Interviewer: The target is cytochrome c551 from Alicyclobacillus: MGVGRGLRAGLLLWGTAAGFALCTGCGTQPGAGITNADRSGRFAEAVQLYQNGCNSCHGNDLEGGVGPSLAHVGSKLSEAEIARRIAEGGGPMPAYGPGGQAILSPSQINLLAAWLATKK

The starting binder is a nanobody: QVQLQESGGGLVQAGGSLRLSCAASEHTSSTLIMGWFRQAPGKEREFVAAINLRRGSTYYADSVKGRFTISRDNAKRTQYLQMSSLKPEDTAVYYCAALVLVPRGGSPVLEMYWGQGTQVTVSS

Predicted complex (target, then binder):
Amino acid sequence: MGVGRGLRAGLLLWGTAAGFALCTGCGTQPGAGITNADRSGRFAEAVQLYQNGCNSCHGNDLEGGVGPSLAHVGSKLSEAEIARRIAEGGGPMPAYGPGGQAILSPSQINLLAAWLATKK
Amino acid sequence: QVQLQESGGGLVQAGGSLRLSCAASEHTSSTLIMGWFRQAPGKEREFVAAINLRRGSTYYADSVKGRFTISRDNAKRTQYLQMSSLKPEDTAVYYCAALVLVPRGGSPVLEMYWGQGTQVTVSS
Repeated sequence: MGVGRGLRAGLLLWGTAAGFALCTGCGTQPGAGITNADRSGRFAEAVQLYQNGCNSCHGNDLEGGVGPSLAHVGSKLSEAEIARRIAEGGGPMPAYGPGGQAILSPSQINLLAAWLATKK
Repeated sequence: QVQLQESGGGLVQAGGSLRLSCAASEHTSSTLIMGWFRQAPGKEREFVAAINLRRGSTYYADSVKGRFTISRDNAKRTQYLQMSSLKPEDTAVYYCAALVLVPRGGSPVLEMYWGQGTQVTVSS
């Protein structure tokens, strides 16, 4: 069903980086999250990475779905713990480091972790 | 800083075997994943195999599954890539890599460290 606009050919052309394969189709739960400041500041790339795949499990605004809410993840895990979780995965969450389902660079993982750590 | 030193590359006939080694200058709980990438002439570097050091889980590119095995010796801070049933298509420079949490002034951050590479040539 994603064949029409789902051709996403334009988006795939942008995703020449190896870390492009992200999951889709997760549900939603209450929670806030992604602010205009996030989208326009130093975390803008992290938001784009998140919205190109992480949101399918964790929600369009960090509210959760198949995966847990990330709206308060910075109160639960340190930035380094978040980075480790993204790189290594665990349980149903894919690994995004070397050998993972969709390899993200260390700088991409670090930026995601720094951004998510702000969510208290 | 983690320094990686590869060995074991060389020339081998198709169907043969080689074992690559990668020694790390340090092996701590902050080294998360070690692995191998390769780059053939005219091609982009590609993932080959990795091992998660805390969990022991291993990962392989589809092109090498069943033929290559990654393993480790924690006491020697060394990881190995056993390559069997080698094909001419496996000809490449093989790079050892390590993903490490490195202290910075604030929270630790992930960094990737690379070896210098070792040539593997598989002749038909």

Where do they meet?

Designer: The target offers a helical surface, including A80, A83, R84, E88, P106, I109 and N110, beside a glycine-rich loop around its P98. The binder's CDR3 lies against the helices, CDR1 and CDR2 reach target R84 and E88, and framework residues F37 and F47 help cover the loop. Numbering is sequential along each chain, with no antibody scheme. All structures and outcomes here are computed, not measured.

Interviewer: With the starting design as the reference, what does the binder's first step, I33P/L101T/P108A, do?

Designer: I33 rests on target P98, L101 grazes target A80 and R84, and P108 lies against that same alanine. The swaps are predicted to be very damaging, and no reliable bound arrangement emerges. Moving proline into one loop and out of another may disturb both backbones.

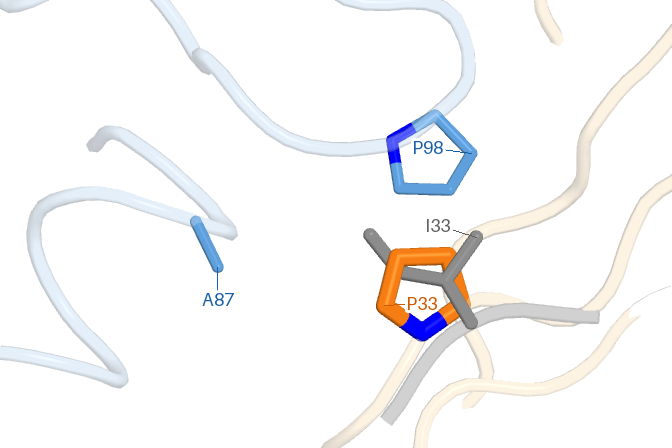
I33P is overlaid on the earlier pose near target A87 and P98, with the old side chain gray, the new one orange and target residues blue. Throughout, dashed lines are the polar contacts of just the one model drawn; the description keeps to bonds found in a majority of the models.

Interviewer: What about A50Y/Y59Q/E111M?

Designer: In CDR2, A50 contacts target P98 and Y59 contacts target G99, while E111 in CDR3 brushes target P106. Predicted affinity is far lower, with no dependable pose. A tyrosine ring may not fit where alanine meets the target loop.

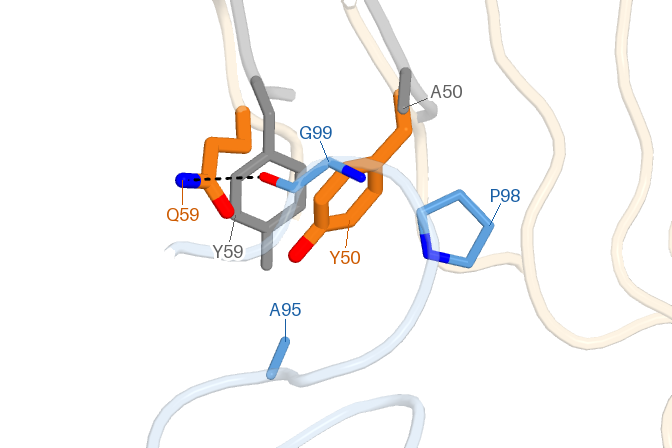
A50Y/Y59Q is shown with target A95, P98 and G99.

Interviewer: And R54V/L110V?

Designer: R54 forms a salt bridge with target E88, though it lies near the positive target R84. L110 nestles against target A83, P106 and I109, and its backbone hydrogen-bonds to target N110. The pair is expected to hurt badly, leaving the placement uncertain. Plausibly, one valine forfeits the charge pairing and the other falls short of the nonpolar patch.

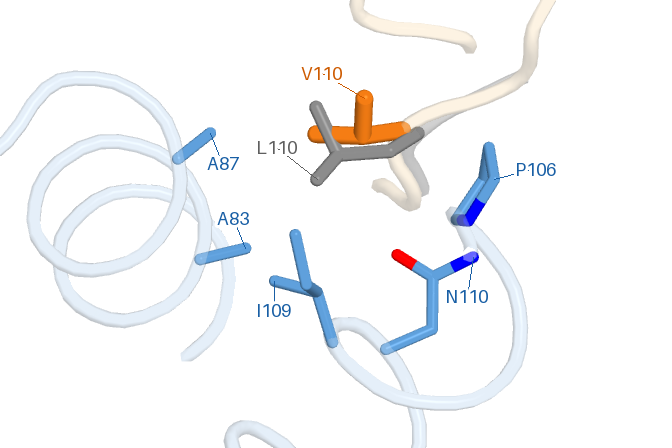
L110V is overlaid on the earlier pose beside target A83, P106, I109 and N110.

Interviewer: How does A50H/Y59W/S107G fare?

Designer: A50 and Y59 face target P98 and G99. S107, in CDR3, touches target E79 and hydrogen-bonds to the backbone of target A80. This step is predicted to be strongly deleterious and gives no trustworthy complex. Two bulkier side chains could crowd the target loop, while glycine could loosen CDR3.

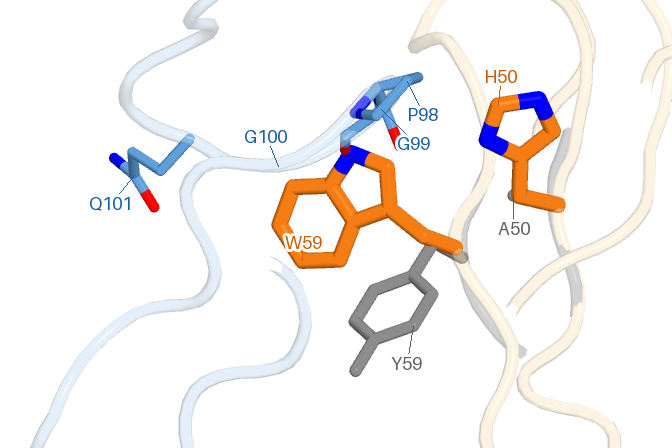
A50H/Y59W appears with target P98, G99, G100 and Q101.

Interviewer: What happens with L32M/Y59F?

Designer: L32, in CDR1, leans on target R84, and Y59 on target G99. Though conservative, the swaps are predicted to be very harmful. The binder has no settled position, so no contacts explain the size of the loss.

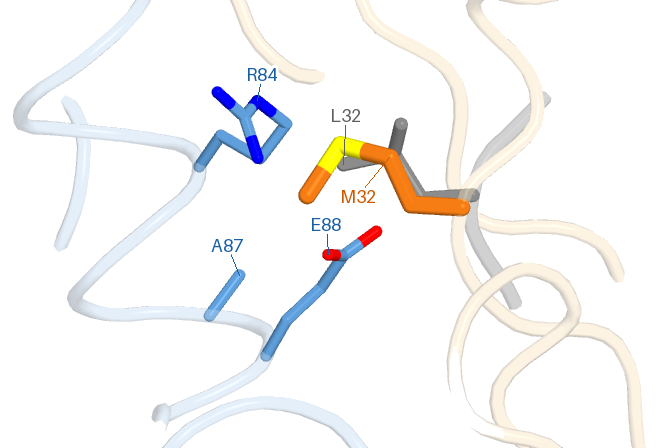
L32M is shown beside target R84, A87 and E88.

Interviewer: And with L32V/N52S/L53E?

Designer: L32 contacts target R84. In CDR2, N52 only skims target E88, and L53 has no steady partner. This step is predicted to be beneficial and becomes the reference. V32 touches target R84 and E88, S52 settles against that glutamate, and E53 grazes it.

Nearby, binder R54 gains a salt bridge to target E81 and a backbone hydrogen bond to target E88, and binder T31 gains a backbone hydrogen bond to target R84. Binder R55 loses its bond to target E88, and binder L99 leaves target P98. Smaller side chains at 32 and 52 may let the loops reseat on the helix, but no swap is isolated.

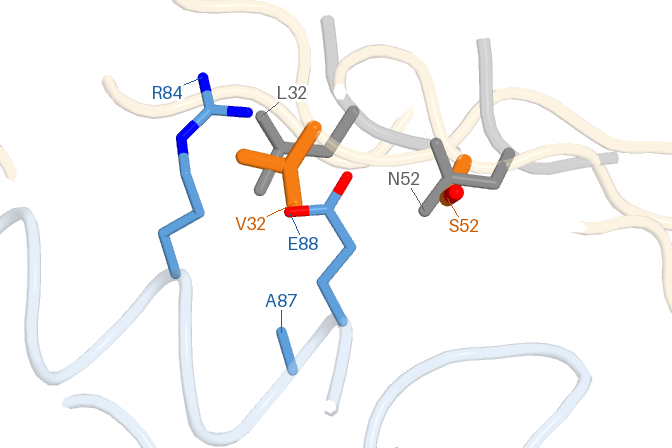
L32V/N52S is shown with target R84, A87 and E88.

Interviewer: From that reference, what does S52R/S107T do?

Designer: S52 sits against target E88, and S107 against target E79, with a hydrogen bond to the backbone of target A80. Predicted affinity is much lower, and the pose is unresolved. Arginine near glutamate sounds attractive, but its length may be awkward here, as may threonine's extra methyl beside the helix.

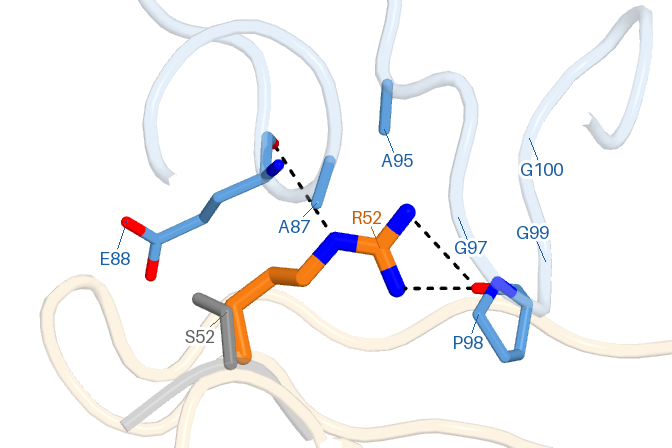
S52R appears near target E88, A95 and P98.

Interviewer: How about I33T/S52G/E53V?

Designer: I33 covers target G97 and P98, S52 contacts target E88, and E53 just reaches it. The combination is expected to hurt. T33 only brushes target P98, while G52 and V53 make faint contact with target E88. Trimming positions 33 and 52 probably leaves the surfaces less snug.

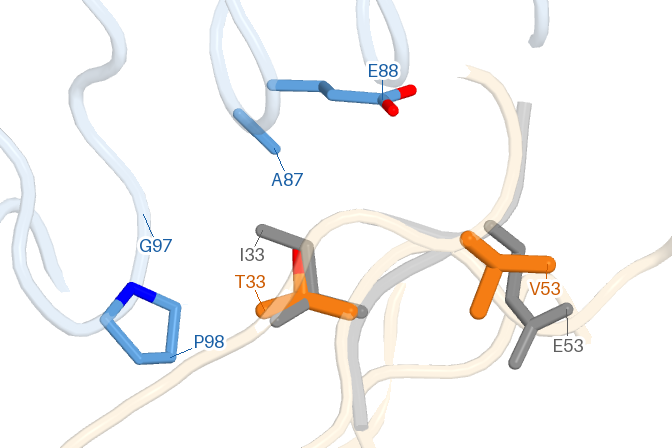
I33T/E53V is shown with target A87, E88, G97 and P98.

Interviewer: What comes of V32A/L99M/L110V?

Designer: V32 meets target R84 and E88, and L99, in CDR3, meets target P106. L110 lies on target A83 and I109, its backbone still bonded to target N110. These swaps are predicted to be highly damaging, with no convincing bound geometry. Shortening 32 and 110 may remove support at two separate places.

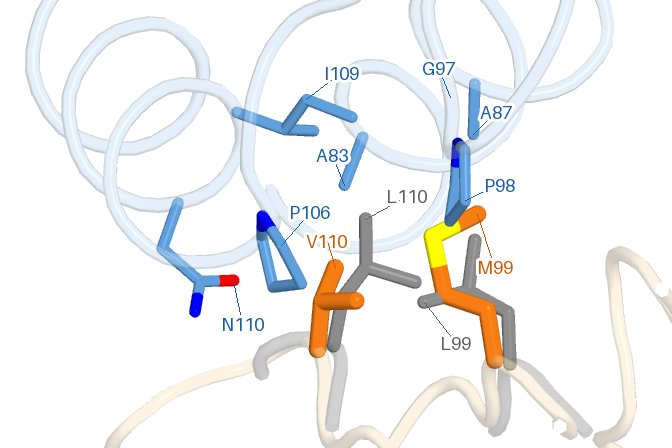
L99M/L110V appears with target A83, P98, P106 and I109.

Interviewer: And Y59F/L99V?

Designer: Y59 rests on target G99, and L99 on target P106. Predicted affinity is lower. F59 touches target A95 and G99, and V99 shifts to target P98. Binder F47 also picks up that proline, while binder I33 trades it for target E88 and binder R54 loses its backbone bond to that glutamate. The rearrangement seems to cost more than it returns.

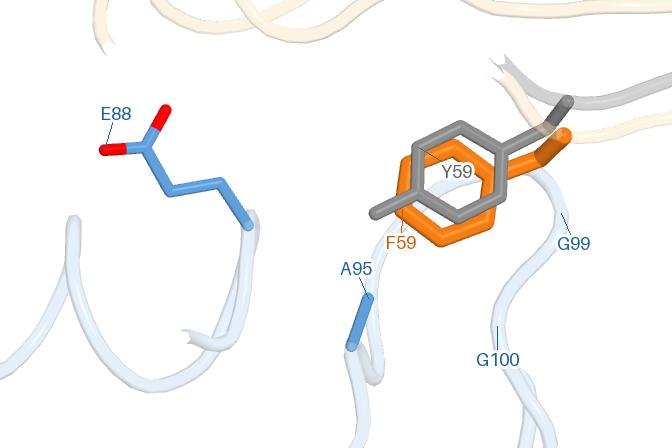
Y59F is shown near target E88, A95, G99 and G100.

Interviewer: Where does S107E/L110F lead?

Designer: S107 adjoins target E79, and L110 covers target A83 and I109. The step is expected to hurt greatly, and the binder cannot be placed with confidence. Glutamate would put one negative charge beside another, and phenylalanine may be too broad for leucine's place. Either could be responsible.

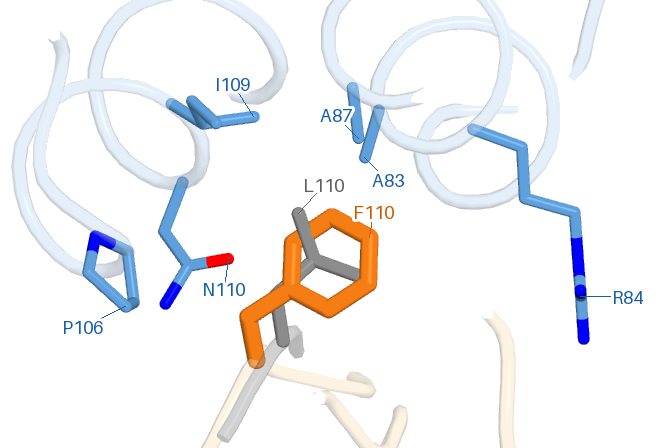
L110F appears among target A83, R84, P106, I109 and N110.

Interviewer: What about I33D/L101I/V109N?

Designer: I33 contacts target G97 and P98. In CDR3, L101 now lies against target A80 and R84, and V109 against target N110. The set is predicted to be severely deleterious, without a credible pose. Burying aspartate against proline would likely be costly, since the charge loses water and gains no partner, though the CDR3 swaps may contribute.

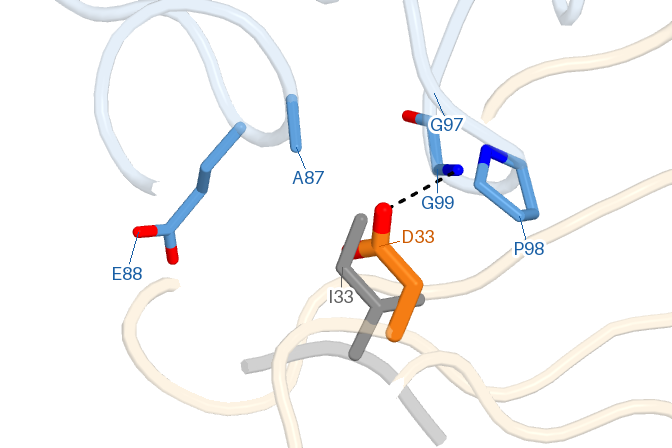
I33D is shown with target E88, G97, P98 and G99.

Interviewer: How does S52Y/Y59E fare?

Designer: S52 touches target E88, and Y59 touches target G99. The pair is predicted to be strongly advantageous and is carried forward as the reference. Y52 lies against target E88 and A95 and hydrogen-bonds to the backbone of target P98, while E59 only grazes target G99. Binder R55 regains its bond to the backbone of target E88 but leaves target G90, and binder T31 loses its bond to target R84.

Tyrosine appears to bridge helix and loop, with a rigid ring holding its hydroxyl in position as arginine could not. Still, its share cannot be separated from that of Y59E.

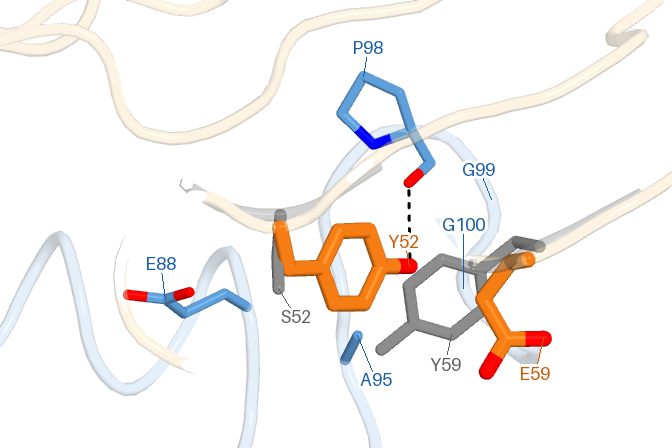
S52Y/Y59E appears with target E88, A95, P98 and G99.

Interviewer: On that background, what does S30R/V109Y do?

Designer: S30, in CDR1, skims target R84, and V109 rests on target N110. Predicted affinity is far lower. R30 and Y109 keep the same partners, but binder Y52 loses its hydrogen bond to target P98. That loss, or repulsion between the two arginines, may matter, though the local contacts explain little.

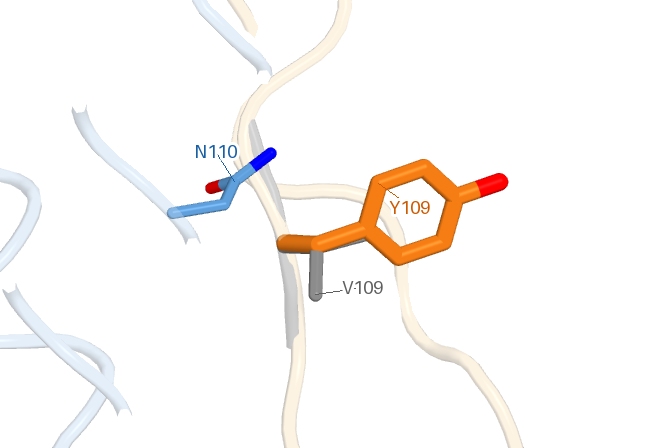
V109Y is shown beside target N110.

Interviewer: And I33M/A50L?

Designer: I33 spans target E88, G97 and P98, while A50 lightly touches the proline. The swaps are predicted to be very harmful. M33 keeps only target P98, and L50 merely brushes target P98 and G99. Binder F37 loses its contact with the proline, binder Y52 its hydrogen bond there, and binder V32 its contact with target E88. New contacts from binder T31, F47 and R55 do not compensate. The longer side chains probably upset the fit around the target loop.

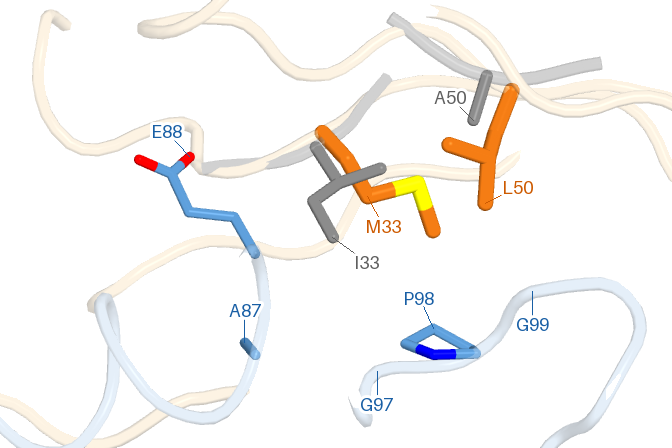
I33M/A50L appears with target E88, G97, P98 and G99.

Interviewer: What happens with V32L/L110R?

Designer: V32 contacts target R84 and E88, and L110 contacts target A83 and I109. This is expected to hurt severely, and no clear binding mode remains. Leucine at 32 allowed a pose in the starting design, so suspicion falls more on placing charged arginine against a nonpolar patch.

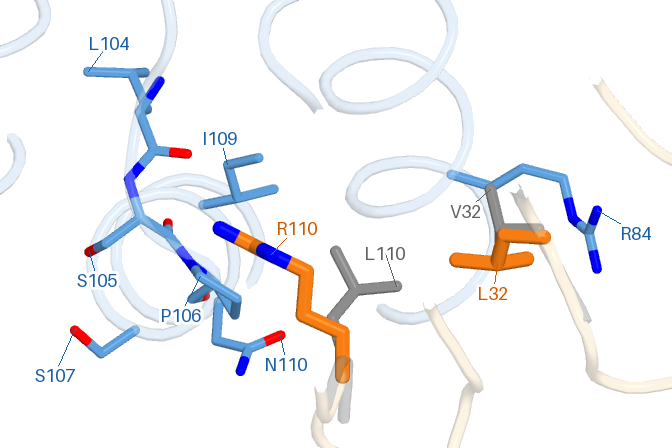
V32L/L110R is overlaid on the earlier pose near target R84, P106, I109 and N110.

Interviewer: How about Y52W/R54Q/S107N?

Designer: Y52 links target E88, A95 and P98. R54 pairs with target E81 and leans on target R84, despite the like charges of target R84 and R85, and S107 touches target E79. Predicted affinity is much lower, with the arrangement in doubt. Tryptophan lacks tyrosine's hydroxyl and glutamine lacks arginine's charge, so two polar links may vanish together.

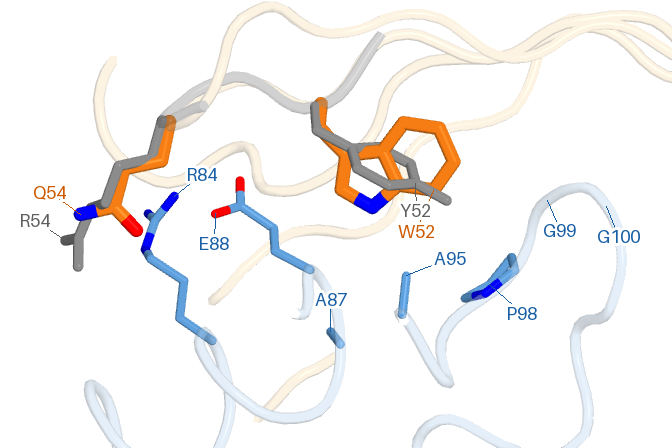
Y52W/R54Q is shown with target R84, E88, A95 and P98.

Interviewer: And R54Y/L110R?

Designer: R54 holds the salt bridge to target E81, and L110 sits on target A83 and I109. The step is predicted to be highly deleterious and yields no reliable complex. It likely removes a positive charge where one has a partner and adds one where hydrocarbon fits better.

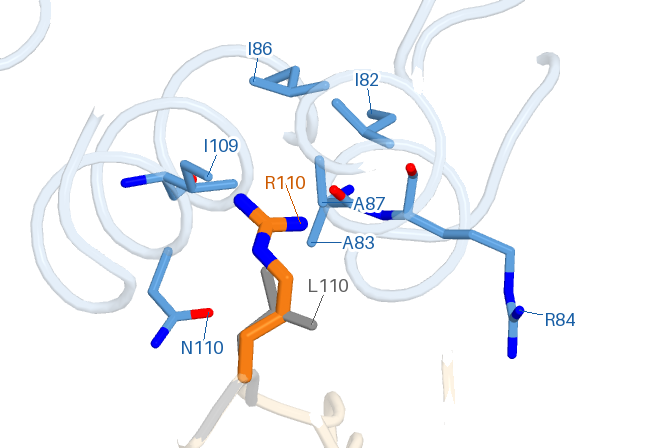
L110R is overlaid on the earlier pose among target A83, I86, I109 and N110.

Interviewer: Which design comes out best overall?

Designer: The one carrying L32V/N52Y/L53E/Y59E relative to the start. Its predicted affinity is far higher, and its interface is modelled with confidence. The sequence is: QVQLQESGGGLVQAGGSLRLSCAASEHTSSTVIMGWFRQAPGKEREFVAAIYERRGSTEYADSVKGRFTISRDNAKRTQYLQMSSLKPEDTAVYYCAALVLVPRGGSPVLEMYWGQGTQVTVSS

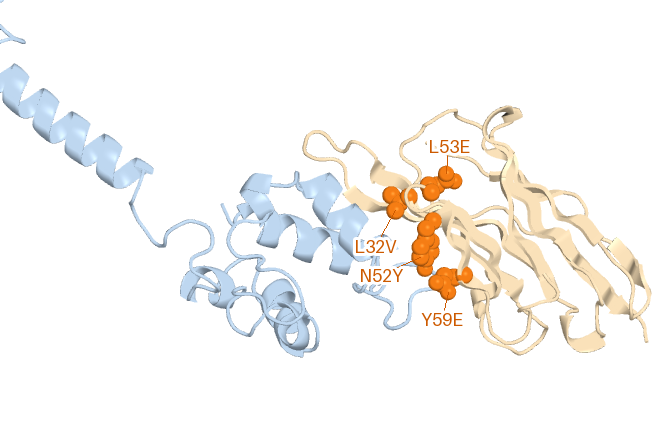
The whole final complex is shown with the target pale blue, the binder pale orange and the side chains that differ from the start as orange spheres.

Interviewer: So what does this target want from a binder?

Designer: Swaps always came in groups, so each position's preference is an inference. Around target P98 and G99, the predictions favor a nonpolar cradle of binder I33, F37, F47 and M112, with a small residue at 50. They favor tyrosine at 52, joining target E88 to the loop backbone, in company with glutamate at 59. Along the charged helix, they favor compact valine at 32, arginine at 54 for target E81, and arginine at 55 for the backbone of target E88.

In CDR3, they favor leucine at 110 against target A83 and I109, with its backbone bonded to target N110. Binder L99, L101, P108 and V109 add nonpolar contact, and a small, neutral serine at 107 suits target E79. The predictions argue against bulk at 50, replacing isoleucine at 33, removing the charge at 54, and making 110 shorter, aromatic or charged.